# Antibody mutations against a DUF3298 domain-containing protein

The target is a DUF3298 domain-containing protein from Bacteroidales, possibly a single domain of it.

Target sequence: MNVPEQVKNEARPLIEQYGDSFDYLGNREGQEAYLFRFPDDATVGFPFLYLFKDGEAMEVTGPGVFDFIDLYTPGIEDADEVGVE

Starting antibody Fv, numbered sequentially along each chain: VH: QVQLQESGPGLVKPSETLSLTCTVSGGSISKQLWSWIRQPPGKGLEWIGYILSRFLEVYNPSLKSRVTISVDTAKNQFSLNLNSVTAADTAVYYCARHGPYDSGGSGYWLAMDVWGQGTPVTVSS VL: DIVMTQSPLSLPVTPGEPASMSCRSSQSLLQRGGVNKLDWYLQKPGQSPQLLIYLASNRASGVSDRFSGSGSGTNFTLKISRVEAEDVGVYYCMQSREVPFTFGPGTKVDIK

All structures and binding effects here are computed, not measured, and may be mistaken.

## The heavy chain near target Phe68

What happens with heavy-chain Y50S/Y101F, when Tyr50 in CDR-H2 rests against target Phe68 and Tyr101 in CDR-H3 has no lasting contact? The modelled interface deteriorates, so the starting design remains the reference, the best design so far. Neither new residue engages the target, and heavy-chain Leu56 leaves target Arg28. Losing the ring at position 50 is the likelier cause, though the trial does not separate the mutations.

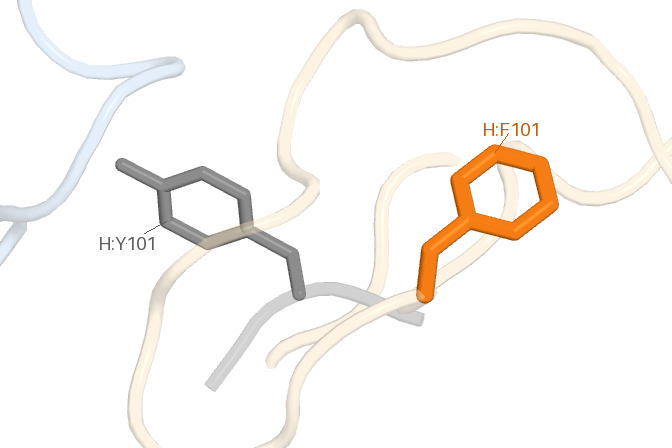
Heavy-chain Y101F, with the old binder laid onto the new pose, the old side chain gray and the new one orange; target residues, blue in these close-ups, are too distant to be drawn. Only one of the repeated predictions is pictured each time, with dashes for its possible hydrogen bonds; the description keeps to bonds found in a majority of the models.

Can valine take over that Phe68 contact in heavy-chain Y50V, paired with light-chain R97N at a CDR-L3 position that holds nothing consistently? This variant is expected to be a weaker binder. Val50 misses Phe68, Asn97 only grazes target Asp67, and the Leu56 contact with Arg28 goes again. Both trials remove Tyr50, suggesting that smaller side chains cannot span the gap.

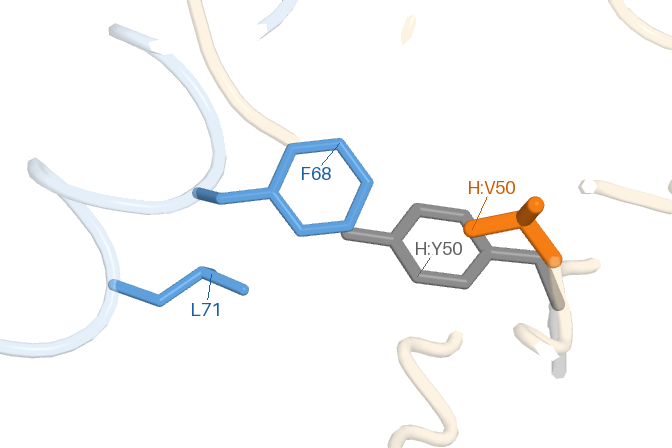
Heavy-chain Y50V with target Phe68 and Leu71.

## Loops facing the target's helix and strands

How does heavy-chain W109F fare, given that Trp109 in CDR-H3 covers target Pro63 and Gly64 where a loop enters a helix? The mutation is predicted to be harmless but no gain, and the reference stands. Phe109 keeps Pro63 and lets go of Gly64, while light-chain Gln31 picks up target Phe66. A smaller aromatic seems sufficient.

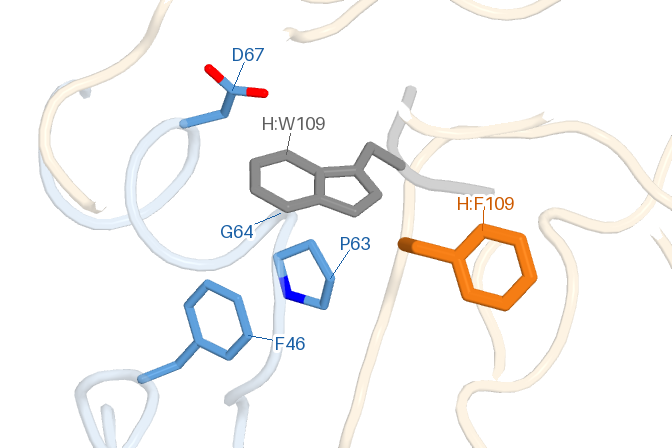
Heavy-chain W109F with target Phe46, Pro63, Gly64 and Asp67.

What does heavy-chain R54Y do in CDR-H2, where Arg54 forms a salt bridge with Glu56 on a target strand? The modelled interface holds about level, and the mutation is set aside. Tyr54 merely brushes target Lys53, and light-chain Gln31 again gains Phe66. The bridge may be worth little, as is common for charge pairs exposed to water.

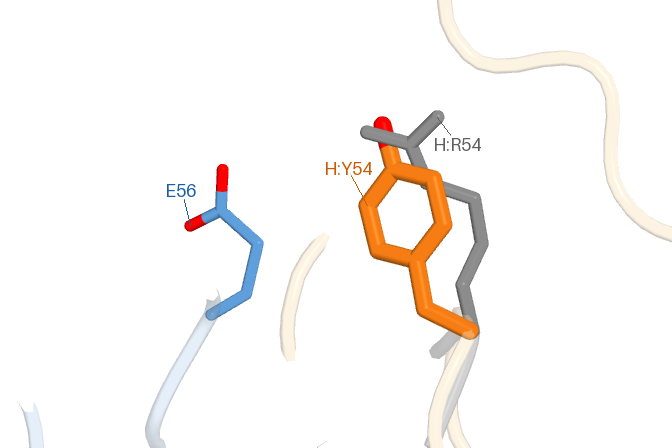
Heavy-chain R54Y with target Glu56.

And light-chain R97S alone, replacing an arginine with no persistent target partner? It is predicted to be neutral and is not kept. Ser97 makes no lasting contact either. Elsewhere, heavy-chain Glu57 gains a salt bridge to target Lys53, while heavy-chain Trp109 loses target Pro63 and light-chain Gln31 loses its hydrogen bond to target Asp67. These shifts may cancel.

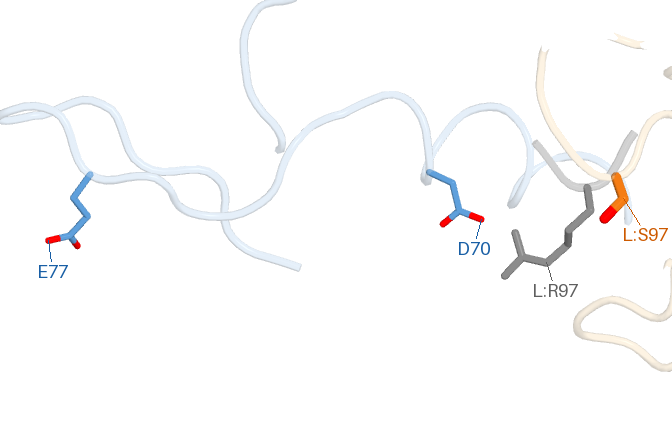
Light-chain R97S with target Asp70 and Glu77.

Leu33 in CDR-H1 also leans on target Phe68, so what follows from heavy-chain L33Y? The result is expected to be a much weaker binder, and the reference is unchanged. Tyr33 still meets Phe68. Heavy-chain Leu56 loses target Arg28, heavy-chain Phe55 gains a backbone hydrogen bond to target Gln31, and light-chain Gln31 gains target Phe66. The contacts do not explain so large a drop, though the bigger ring may crowd the site.

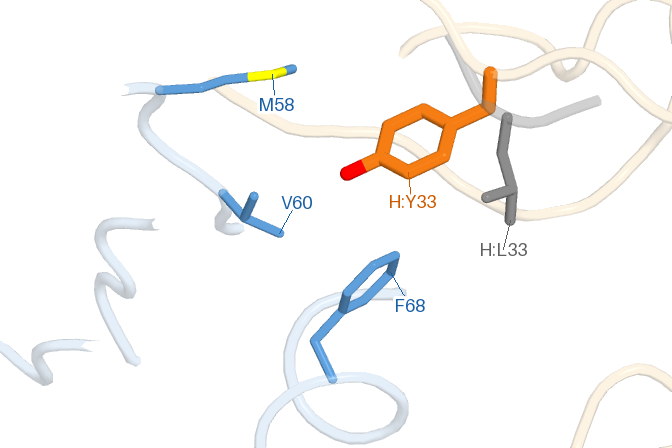
Heavy-chain L33Y with target Met58, Val60 and Phe68.

What about light-chain R32Y in CDR-L1, where Arg32 lies against target Phe66 and pairs with Asp70 on the same helix? The expected binding strength is about the same, so the reference keeps arginine. Tyr32 retains the Phe66 contact without the salt bridge, suggesting that covering the ring matters more than matching the charge.

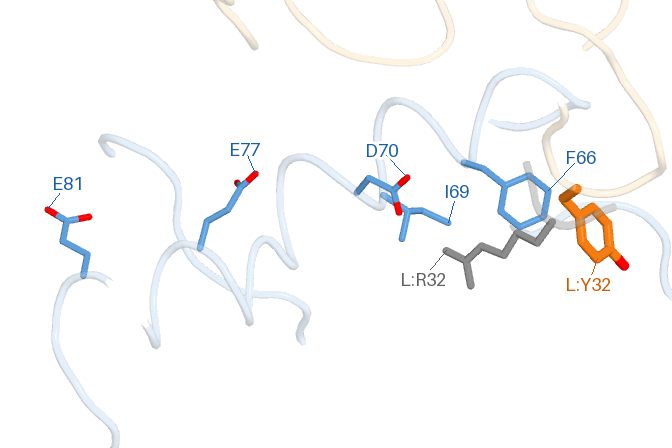
Light-chain R32Y with target Phe66, Ile69, Asp70, Glu77 and Glu81.

Next door, light-chain Gln31 hydrogen-bonds to target Asp67; what is the effect of Q31G? Removing the side chain is predicted to be harmless, with no benefit to carry forward. Gly31 has no regular contact. The bond may be dispensable because light-chain Lys37 already supplies Asp67 with a charged partner.

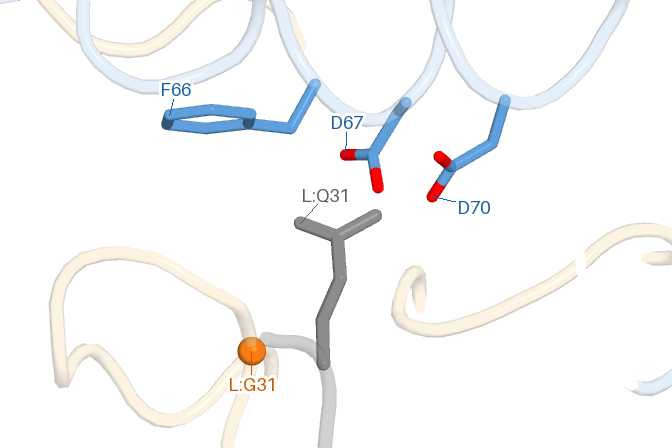
Light-chain Q31G with target Phe66, Asp67 and Asp70.

## CDR-H3 and the target's Thr61 to Pro63 loop

What comes of heavy-chain E57D/G107F, where Glu57 in CDR-H2 has a backbone hydrogen bond to target Arg28 and Gly107 in CDR-H3 has no settled contact? The modelled interface improves, and this double mutant becomes the reference. Asp57 keeps the bond, although its charge lies near the like-charged target Glu29. Phe107 spreads over target Thr61, Gly62 and Pro63. Burying that loop under a ring plausibly helps, but this trial cannot divide the credit.

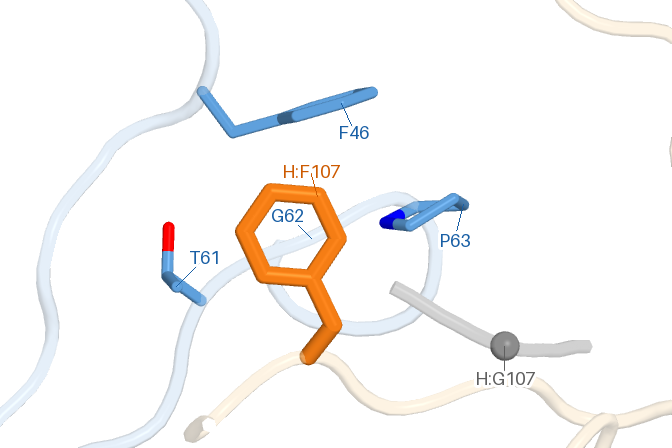
Heavy-chain G107F with target Phe46, Thr61, Gly62 and Pro63, the old binder laid onto the new pose.

In this reference, heavy-chain Tyr108 contacts target Met58, Val60 and Phe68, while light-chain Gln31 touches target Phe66 and bonds to Asp67. How does heavy-chain Y108E fare together with light-chain Q31G? The pair is predicted to be roughly neutral and is not adopted. Glu108 only skims target Pro63 and Gly64, and Gly31 loses its contacts.

CDR-H3 also rearranges. Ser106 loses its backbone bond to target Thr61, and Phe107 stops packing against Thr61 and Gly62. Instead, the backbones of heavy-chain Gly105 and Phe107 bond to Thr61, and that of Phe107 to Gly64 as well. These bonds may offset the lost packing.

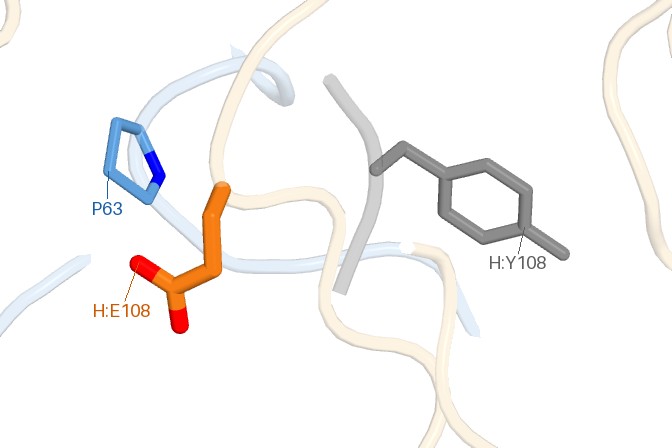
Heavy-chain Y108E with target Pro63, the old binder laid onto the new pose.

## The heavy chain along the strands near target Met58

Ser53 in CDR-H2 just reaches target Met58; what does heavy-chain S53R bring? This variant is expected to be a stronger binder and takes over as the reference. Arg53 makes only glancing contact with target Glu56, and heavy-chain Asp57 loses its backbone bond to target Arg28. Those contacts explain little, but a positive charge beside an acidic residue may help.

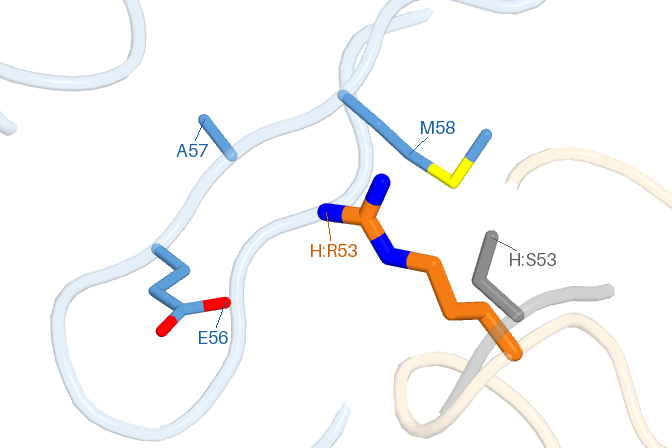
Heavy-chain S53R with target Glu56, Ala57 and Met58.

With heavy-chain Asp57 now hydrogen-bonded to target Gln31, what happens if D57E restores the original glutamate? The reversal is predicted to be harmful, so aspartate stays. Glu57 trades the Gln31 bond for a backbone bond to target Arg28, and heavy-chain Phe55 shifts from target Leu51 to Lys53. In this background, the shorter acid appears to seat CDR-H2 better.

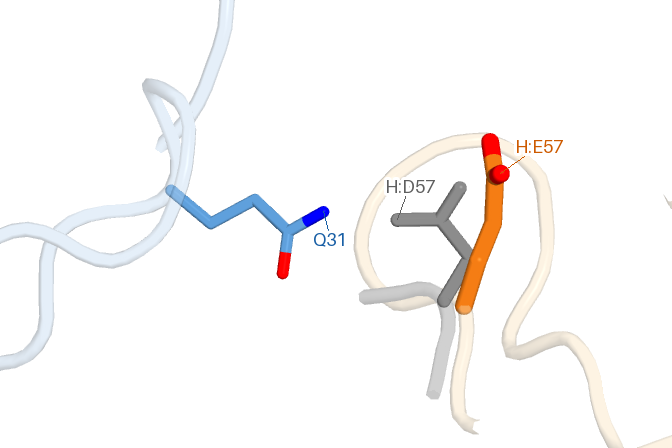
Heavy-chain D57E with target Gln31.

Phe55 in CDR-H2 lies across target Leu51, Phe52, Glu56, Ala57 and Met58. What does the added hydroxyl of heavy-chain F55Y do? The modelled interface deteriorates, leaving the reference in place. Tyr55 hydrogen-bonds to target Glu56, makes a backbone bond to target Gln31 and packs against Lys53 and Glu56, while heavy-chain Asp57 regains its bond to Arg28. However, Tyr55 abandons Leu51, Phe52, Ala57 and Met58, and the polar gains probably cannot repay that lost burial.

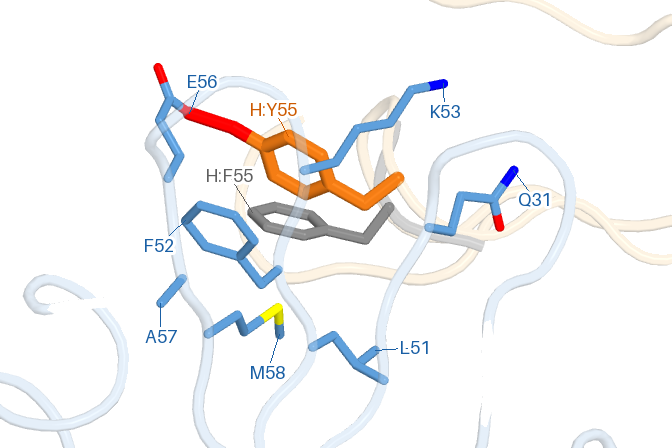
Heavy-chain F55Y with target Gln31, Leu51, Phe52, Lys53, Glu56, Ala57 and Met58.

What if heavy-chain F55I puts a branched aliphatic side chain on the same patch? The mutation is predicted to be helpful and enters the reference. Ile55 keeps Leu51, Glu56, Ala57 and Met58, giving up only Phe52, and heavy-chain framework residue Lys64 gains a salt bridge to target Glu29. Taken with the tyrosine trial, this suggests that the patch prefers a compact, nonpolar group.

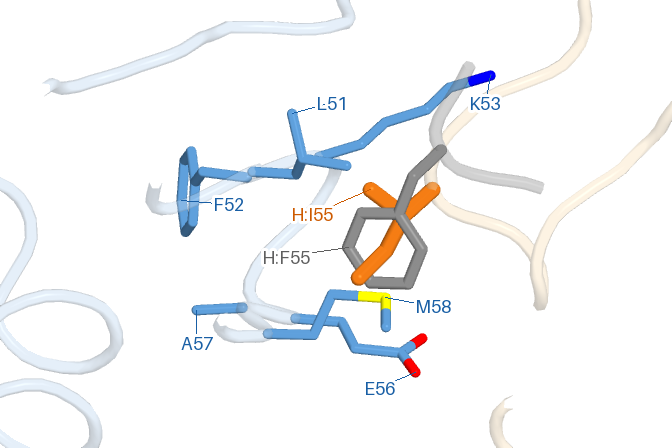
Heavy-chain F55I with target Leu51, Phe52, Lys53, Glu56, Ala57 and Met58.

Heavy-chain Lys31 in CDR-H1 touched target Met58 at the start but no longer does so reliably; does K31R make a difference? The modelled interface is essentially unchanged, and lysine is retained. Arg31 only grazes Met58, probably too lightly to matter.

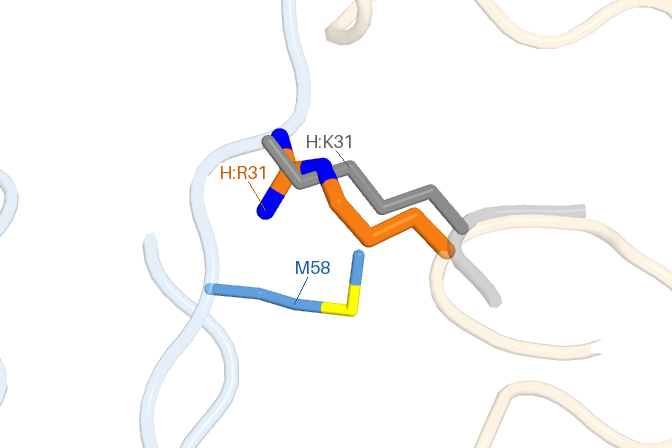
Heavy-chain K31R with target Met58.

## The whole interface

The best design overall carries heavy-chain S53R/F55I/E57D/G107F with the original light chain. It is expected to be a much stronger binder than the start, and its interface is modelled with confidence.

Final sequence: VH: QVQLQESGPGLVKPSETLSLTCTVSGGSISKQLWSWIRQPPGKGLEWIGYILRRILDVYNPSLKSRVTISVDTAKNQFSLNLNSVTAADTAVYYCARHGPYDSGGSFYWLAMDVWGQGTPVTVSS VL: DIVMTQSPLSLPVTPGEPASMSCRSSQSLLQRGGVNKLDWYLQKPGQSPQLLIYLASNRASGVSDRFSGSGSGTNFTLKISRVEAEDVGVYYCMQSREVPFTFGPGTKVDIK

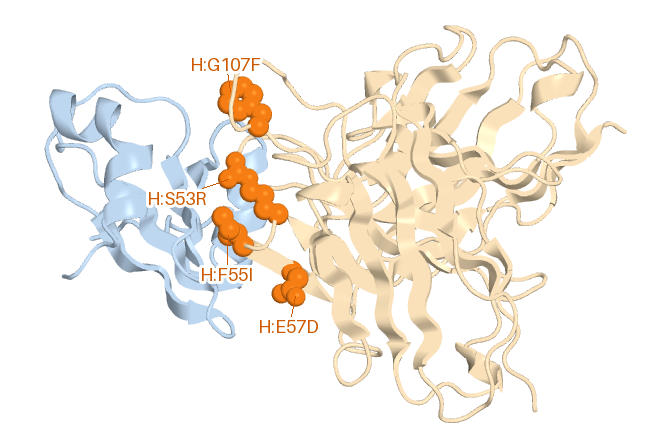
The final complex, with the target pale blue, the binder pale orange and side chains that differ from the start as orange spheres.

The predictions favor nonpolar cover for the target's hydrophobic strand and helix surfaces. Around target Phe68, that means keeping heavy-chain Leu33, along with Leu56, which also meets target Leu71. Heavy-chain Tyr50 seems worth preserving too, although it was never changed alone and is not a contact in the final model. Target Leu51, Ala57 and Met58 suit compact heavy-chain Ile55, with Leu52 also on Met58.

CDR-H3 covers the stretch from target Val60 to Gly64 with the aromatics Phe107, Tyr108 and Trp109, while Ser106 bonds to target Glu59 and Thr61. Phe107 arrived as part of a favorable pair, position 109 accepts phenylalanine, and Tyr108 proved replaceable in a double mutant.

Among polar residues, the predictions favor heavy-chain Arg53, which in the final model pairs with target Glu56 and lies against Met58, and the short heavy-chain Asp57 facing target Gln31. Light-chain Arg32, Lys37 and Arg97 complement target Asp67 and Asp70, although Arg32 and Arg97 could each be replaced in the starting design at little predicted cost.

The changes to avoid are tyrosine at heavy-chain position 33 or 55, a return to glutamate at 57, and probably a small residue at 50.